# Nanobody mutations against a PqqD family protein

The target is a PqqD family protein from a Candidatus Aenigmatarchaeota archaeon.

Target sequence: MENEFLMKRPLKASSLKVIEYIGGLYATFDGERYWRLEKWAWEILKLCDGKKSVAEIARIIAEDVQMSFEETIKGLKPILEEFEKAGFIKYV

Starting nanobody, numbered sequentially and not by an antibody scheme: QLQLVESGGGLVQAGGSLRLSCTASGRTDVMGWFRQGPGKEREFVARIRWSDGSTYYADSVKGRFTISRDNAKNTLYLQMNSLKSEDTAVYYCAADDPERSSAMIILISWGKGTRVTVSS

Predicted starting complex, target first:
């Protein structure tokens, strides 16, 4: 179950434009519908390059924020689910 | 879906003042204003968060523009003073959509915009 998820390779949609302003980060596909992104969410989304597995992404985050791999996976899973629901990523 | 209706745009001379209004169909915590000048990308102007009282302004408008809200009327205001020709734009009311957002990715609802033209 979790083993399959860890091997998946999330890829940020190439059509998603992310624009940084003073006061926020905004994402749009079409220049009409926008989302406001938290900065930490954008950092994770940047790691979704279609080459790194979820496990590899989790190891990078865990080392950066000094958390265990298991704790990082627990936090990362709902984040990636939200990204997929919004169409920001797909798994390749 | 949250609906936003702007009003108050118009033609004004440089140095003048104008007050924009935006009425929201429901409650939301974060609201703000963006603008889009001719041939330019939409840019941030001002934002207010009711829950912690914080306001944020683009450097280009700080000290001249004031964002405020009337909770009873569910209405957002932008008081624009000392207007410059550079302020000419379509001004869009923006709000976090409470029904289509998570804690990390927040859908922005937009109004149709109201045009402000500052003549010299």
């Amino acid at each position: 179950m979790e083993n399959e998820f860890l091997m998946k390779r999330p890829l940020k949609a190439s059509s998603l434009k992310v624009i940084e302003y003073i006061g926020g980060l905004y994402a749009t596909f079409d220049g009409e519908r926008y989302w406001r992104l938290e900065k930490w969410a954008w950092e994770i989304l940047k790691l979704c390059d279609g080459k790194k597995s979820v496990a590899e992404i989790a190891r990078i985050i865990a080392e950066d924020v000094q958390m265990s791999f298991e704790e990082t996976i627990k936090g990362l899973k709902p984040i990636l689910e939200e990204f997929e629901k919004a169409g920001f990523i797909k798994y390749v | 879906q949250l609906q936003l209706v702007e009003s108050g745009g118009g033609l004004v001379q440089a140095g003048g003042s104008l007050r924009l209004s935006c009425t929201a169909s429901g409650r939301t915590d974060v609201m703000g204003w963006f603008r889009q000048g001719p041939g330019k990308e939409r840019e941030f102007v001002a934002r207010i968060r009711w829950s912690d009282g914080s306001t944020y302004y683009a450097d280009s408008v700080k000290g001249r523009f004031t964002i405020s809200r009337d909770n009873a009327k569910n209405t957002l205001y932008l008081q624009m003073n000392s207007l410059k020709s550079e302020d000419t734009a379509v001004y869009y009311c923006a709000a976090d959509d409470p029904e289509r957002s998570s804690a990390m990715i927040i859908l922005i609802s937009w109004g149709k915009g109201t045009r402000v033209t500052v003549s010299s």

All structures here are computed, and every effect on binding is a prediction drawn from them, not a measurement.

## Trial 1

Q: Binder Met104 rests on target Trp40, Ile79 and Glu82 and shares a backbone hydrogen bond with Glu38. Binder Ile106 lies against target Arg36, their backbones also bonded. What do M104F and I106E do together?

A: Computed binding holds level, so the starting design remains the incumbent, the best so far. Phe104 adds contact with target Pro78 but loses the backbone bond, while Glu106 keeps isoleucine's contacts. The mutations could each be neutral or could cancel out.

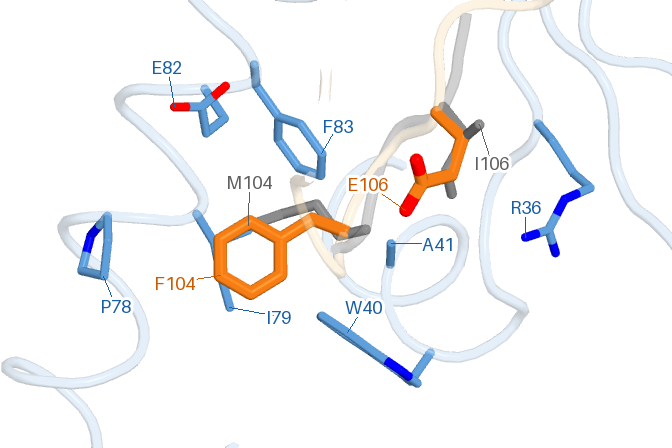
M104F and I106E, with old side chains gray, new ones orange, and target residues, including Arg36, Trp40 and Ile79, blue. Dashes in these pictures mark polar contacts in a single prediction; the text follows the consensus of the predictions, so the two can differ.

## Trial 2

Q: Binder Ile106 touches target Arg36 and pairs with its backbone. What follows from I106Y alone?

A: Computed binding goes up, and I106Y is carried forward. Tyr106 keeps the hold on Arg36 and also reaches target Glu38, with a hydrogen bond to it in this model. Binder Val30 now meets Arg36 too, while binder Arg42 loses its bond to target Tyr21. The larger ring probably helps by spanning oppositely charged neighbors without carrying a charge itself.

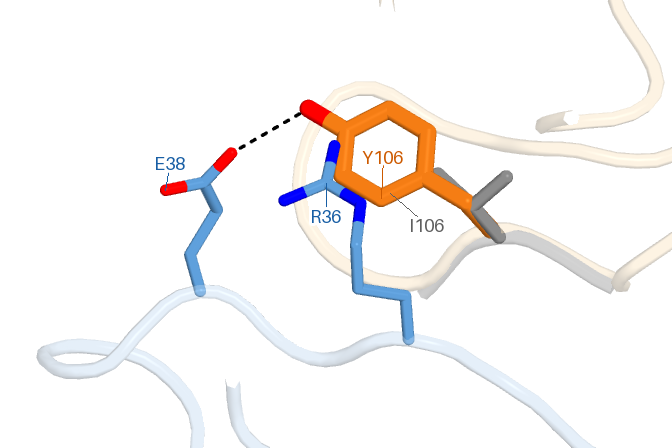
I106Y beside target Arg36 and Glu38.

## Trial 3

Q: Binder Leu107 sits against target Arg33 and Trp35. Does swapping it for its isomer, L107I, matter?

A: The variant is less likely to bind, by the model, and Leu107 stays. Ile107 only grazes target Tyr34 and Trp35. Branching closer to the backbone seems to spoil the fit, although size and hydrophobicity hardly change.

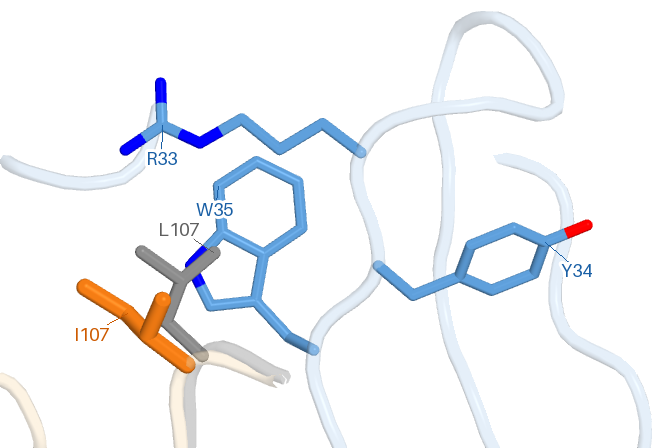
L107I with target Arg33, Tyr34 and Trp35.

## Trial 4

Q: Binder Arg47 donates a hydrogen bond to the backbone of target Gly23 and lies near target Arg36, another positive charge. How does R47T fare?

A: It raises computed binding and joins the incumbent. Thr47 merely brushes target Tyr21 and Tyr26, while binder Tyr56 gains contact with Tyr21. Relief from repulsion, perhaps with more room for Tyr56, appears to outweigh the lost hydrogen bond.

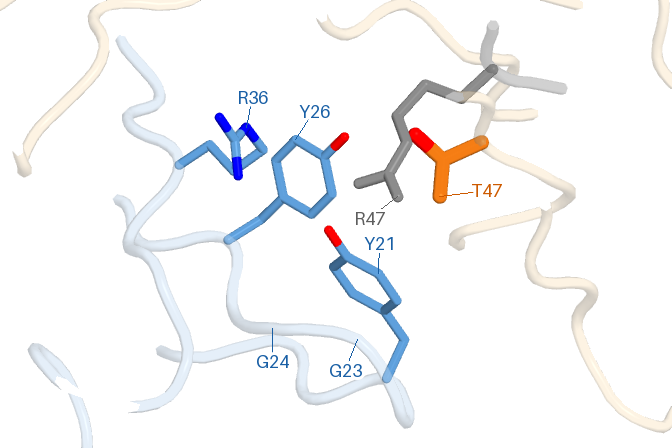
R47T among target Tyr21, Gly23, Tyr26 and Arg36.

## Trial 5

Q: Binder Tyr106 covers target Arg36 and Glu38 and bonds to the Arg36 backbone. What happens with Y106D?

A: Computed binding falls steeply, and the incumbent stands. The model cannot place this nanobody reliably, so there are no new contacts to interpret. Plausibly, aspartate gives up the ring's packing and brings a negative charge too near Glu38.

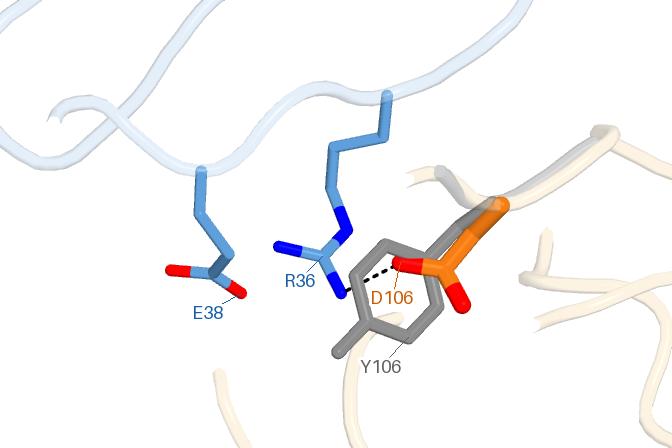
Y106D with target Arg36 and Glu38.

## Trial 6

Q: Binder Thr47 skims target Tyr21 and Tyr26, and binder Met104 lies on target Trp40, Ile79 and Glu82. What is the effect of T47V with M104F?

A: By the model, this design is more likely to bind, and both mutations are kept. Val47 settles against Tyr21, and Phe104 extends methionine's contacts to target Phe83. Both changes plausibly improve nonpolar packing against aromatic rings, but neither is tested alone, so the credit cannot be divided.

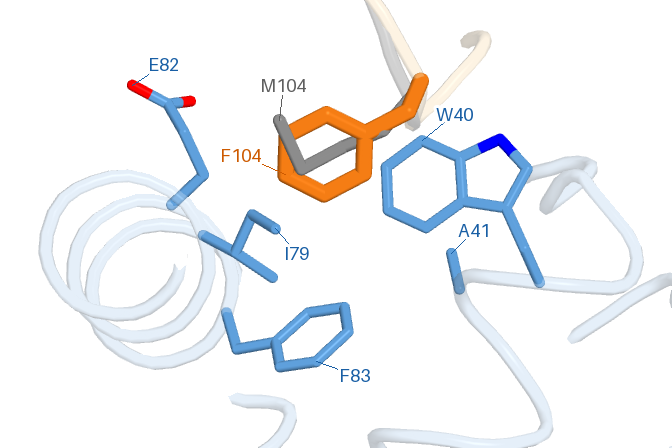
M104F amid target Trp40, Ile79, Glu82 and Phe83.

## Trial 7

Q: Binder Val47 contacts target Tyr21, while binder Tyr106 spans target Arg36 and Glu38. Where do V47I and Y106A lead?

A: Computed binding goes down, and neither mutation is retained. Ile47 touches both target Tyr21 and Tyr26. Ala106 keeps only the backbone bond to Arg36, and binder Phe104 slips off target Phe83. Loss of the tyrosine ring is a likely cause, though Ile47 may contribute.

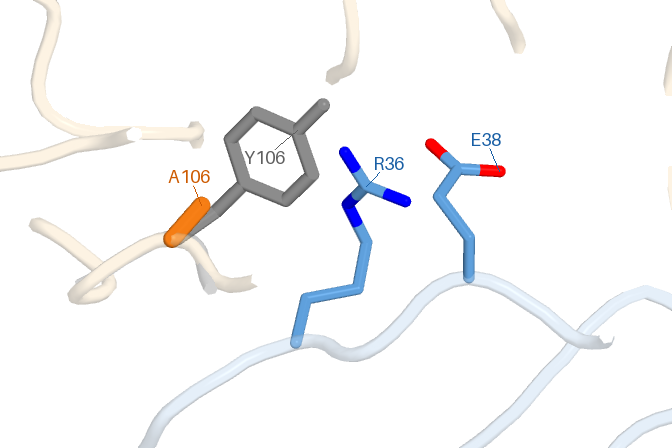
Y106A next to target Arg36 and Glu38.

## Trial 8

Q: Binder Val30 and Tyr106 both lean on target Arg36, and Tyr106 also meets target Glu38. How do V30Y and Y106N compare with the incumbent?

A: The model rates the pair less likely to bind, so it is set aside. Tyr30 and Asn106 both touch Arg36, and Asn106 adds a hydrogen bond to its backbone. However, Glu38 loses its packing with position 106 and its salt bridge to binder Arg49. Those losses may explain the decline, which cannot be assigned to either mutation alone.

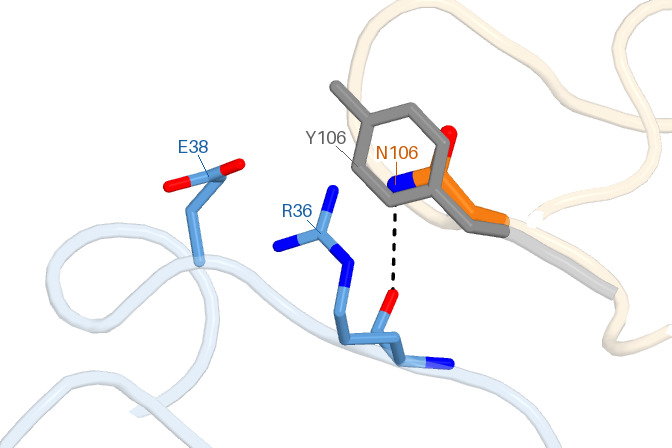
Y106N alongside target Arg36 and Glu38.

## Trial 9

Q: Binder Tyr56 lies across target Tyr21, Ile22 and Gly23, where a strand runs into a loop. What does Y56K do?

A: It sends computed binding far down, and Tyr56 stays. Of that patch, Lys56 touches only Ile22, and the salt bridge from binder Arg49 to target Glu38 also disappears. A flexible, charged chain is probably a poor substitute for a broad ring on this surface.

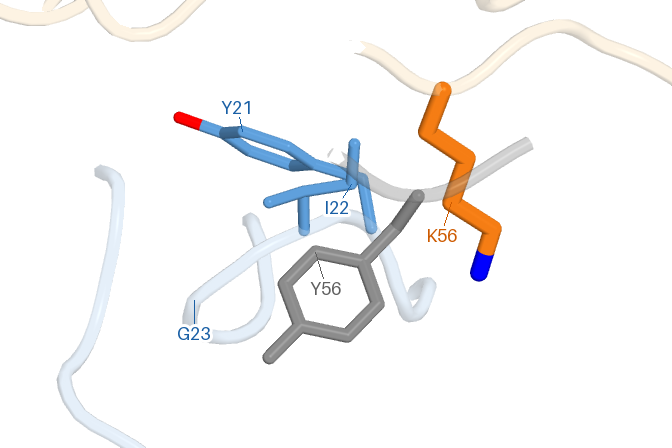
Y56K with target Tyr21, Ile22 and Gly23.

## Trial 10

Q: Binder Ile108 nestles among target Tyr26, Tyr34 and Trp35 and shares a backbone hydrogen bond with Tyr34. What comes of I108P?

A: The variant is much less likely to bind, by the model, and is dropped. No dependable bound arrangement emerges. Proline lacks an amide hydrogen and restricts the backbone, so it probably disrupts pairing with the target strand as well as the packing.

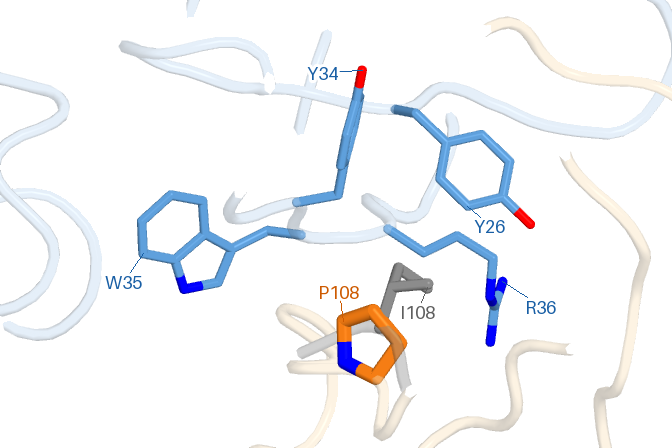
I108P near target Tyr26, Tyr34 and Trp35.

## Trial 11

Q: Binder Tyr106 still rests on target Arg36 and Glu38. How does Y106D behave now that the incumbent carries Val47 and Phe104?

A: Again computed binding drops sharply, leaving the incumbent in place. This time Asp106 is modeled with the backbone bond intact and a salt bridge to Arg36, but close to the negative Glu38. The bridge apparently cannot repay the lost packing and added repulsion.

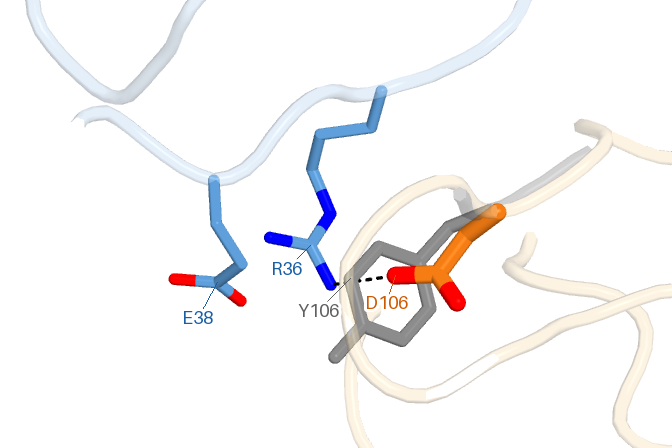
Y106D and target residues Arg36 and Glu38.

## Trial 12

Q: Binder Arg49 forms a salt bridge with target Glu38 but also sits near the positive target Arg36. What is the net effect of R49T?

A: Computed binding is essentially unchanged, and the incumbent keeps Arg49. Thr49 makes no lasting contact with the target, while binder Phe104 gains a backbone bond to Glu38. Removing an attraction and a repulsion together may roughly balance.

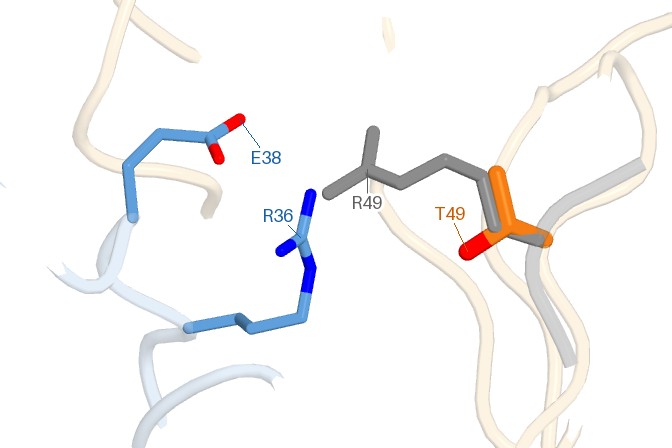
R49T with target Arg36 and Glu38.

## Trial 13

Q: Glutamate reaches farther than aspartate. What does Y106E do where binder Tyr106 covers target Arg36 and Glu38?

A: The model finds binding far less likely, so tyrosine remains. The complex is too uncertain to read contacts from, but losing the ring and placing an acid near Glu38 may again be responsible. Glu106 showed no net cost in trial 1, although there it replaced the less favorable isoleucine and came with M104F.

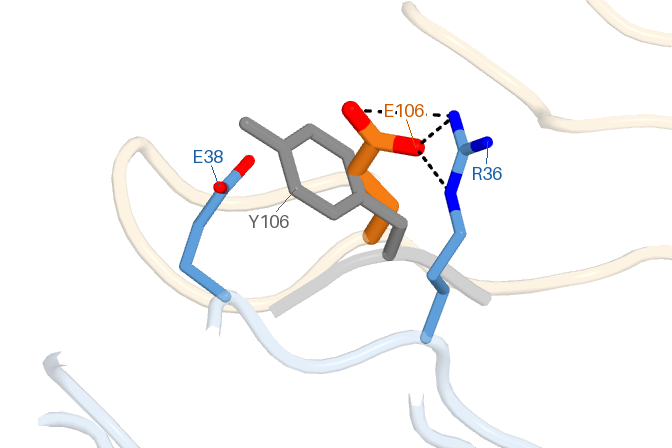
Y106E beside target Arg36 and Glu38.

## Trial 14

Q: Binder Val30 touches target Arg36, and binder Ile105 sits among target Trp35, Glu82, Phe83 and Phe88. What results from enlarging both with V30I and I105Y?

A: A large fall in computed binding follows, and the incumbent is unchanged. Ile30 still meets Arg36. Tyr105 reaches target Leu37 and Ala86 and hydrogen-bonds to Glu82, but leaves Phe83, and binder Arg49 loses its salt bridge. Tyrosine may be too bulky or polar here, but the contacts do not explain so large a fall, and V30I could share the blame.

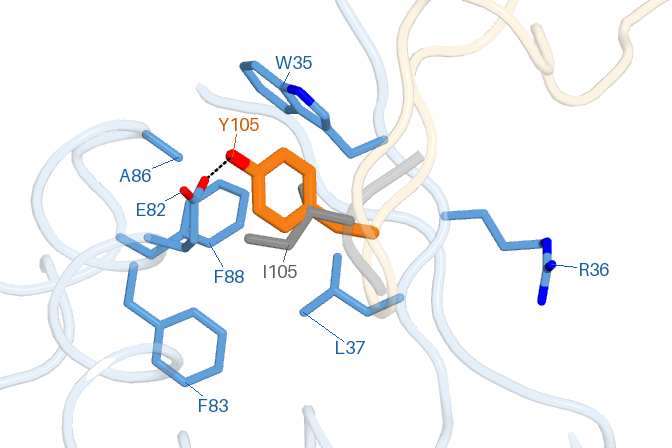
I105Y among target Trp35, Leu37, Glu82, Phe83, Ala86 and Phe88.

## Trial 15

Q: Binder Asp96 makes a salt bridge with target Arg36. How does the design respond to D96I?

A: Computed binding goes down a long way, and Asp96 is retained. The model settles on no trustworthy complex. Isoleucine cannot offset the arginine's charge, which suggests that the salt bridge matters, though a change in the binder loop's shape is also possible.

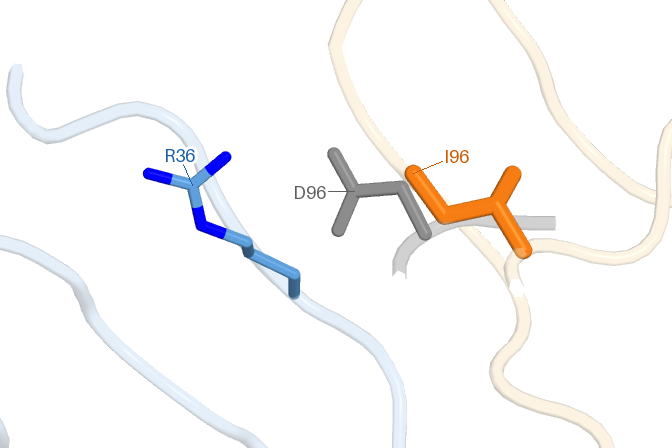
D96I with target Arg36.

## Trial 16

Q: Binder Ile105 is surrounded by target Trp35, Glu82, Phe83 and Phe88. What does I105E change?

A: By the model, the nanobody becomes far less likely to bind, so Ile105 stays. Glu105 touches and hydrogen-bonds to Trp35, but loses both phenylalanines and lies near the negative Glu82. A charge in this largely hydrophobic pocket probably costs more than is gained from a new salt bridge between binder Glu41 and target Lys17.

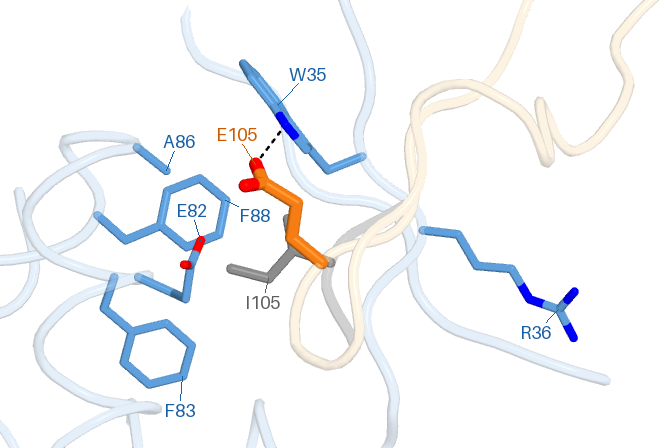
I105E amid target Trp35, Glu82, Phe83 and Phe88.

## Trial 17

Q: Binder Phe104 presses against target Trp40, Ile79, Glu82 and Phe83, all in helices. What does adding a hydroxyl through F104Y do?

A: Computed binding stays about the same, and the incumbent keeps Phe104. Tyr104 trades Phe83 for target Pro78, while binder Ile105 exchanges target Glu82 for Leu37. The site seems to accommodate either ring, so reaching Phe83 from position 104 looks dispensable.

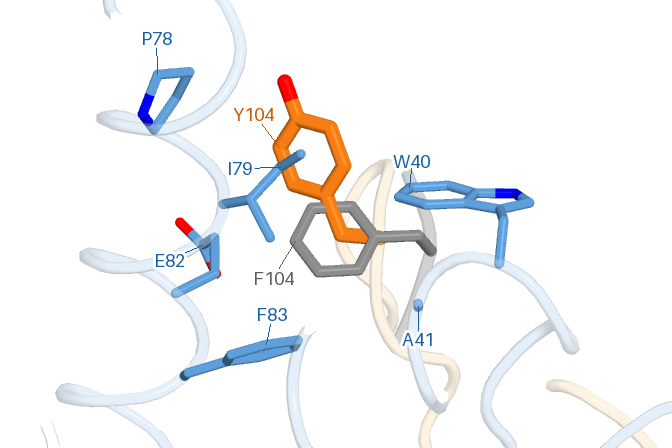
F104Y with target Trp40, Pro78, Ile79, Glu82 and Phe83.

## The resulting design and what the target wants

The best design overall carries R47V, M104F and I106Y, and its computed binding is far above that of the start.

Final sequence: QLQLVESGGGLVQAGGSLRLSCTASGRTDVMGWFRQGPGKEREFVAVIRWSDGSTYYADSVKGRFTISRDNAKNTLYLQMNSLKSEDTAVYYCAADDPERSSAFIYLISWGKGTRVTVSS

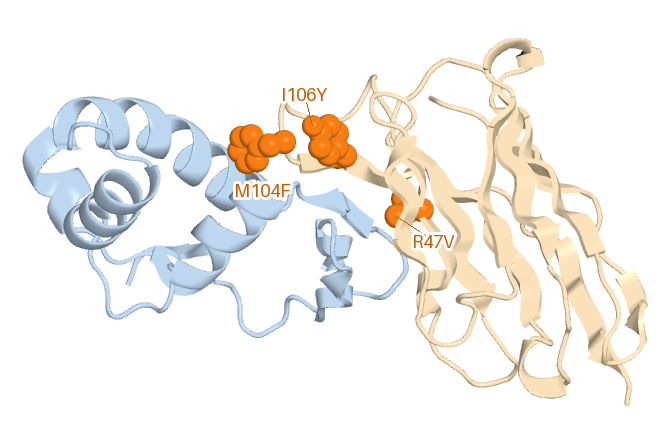
The whole final complex, with the target pale blue, the binder pale orange and side chains that differ from the start as orange spheres.

The predictions favor an interface built on binder residues 104 to 108, whose backbone pairs with the target strand at Tyr34 and Arg36. Position 104 accepts phenylalanine or tyrosine against the target's helices, and isoleucine at 105 suits the pocket lined by target Trp35, Phe83 and Phe88. Tyrosine is the best residue tried at 106, where it spans target Arg36 and Glu38. Leucine at 107 and isoleucine at 108 supply nonpolar packing around target Trp35.

Outside this stretch, the model prefers a small, uncharged residue at binder position 47 and a tyrosine at 56, both against target Tyr21, with binder Asp96 countering target Arg36. Binder position 49 tolerates arginine or threonine.

The predictions argue against acids at binder positions 105 and 106, close to target Glu82 and Glu38, and against arginine at 47, lysine at 56, isoleucine at 96 or 107, and proline at 108. In these models, a new hydrogen bond or salt bridge generally fails to make up for the loss of a well-fitted hydrophobic or aromatic side chain.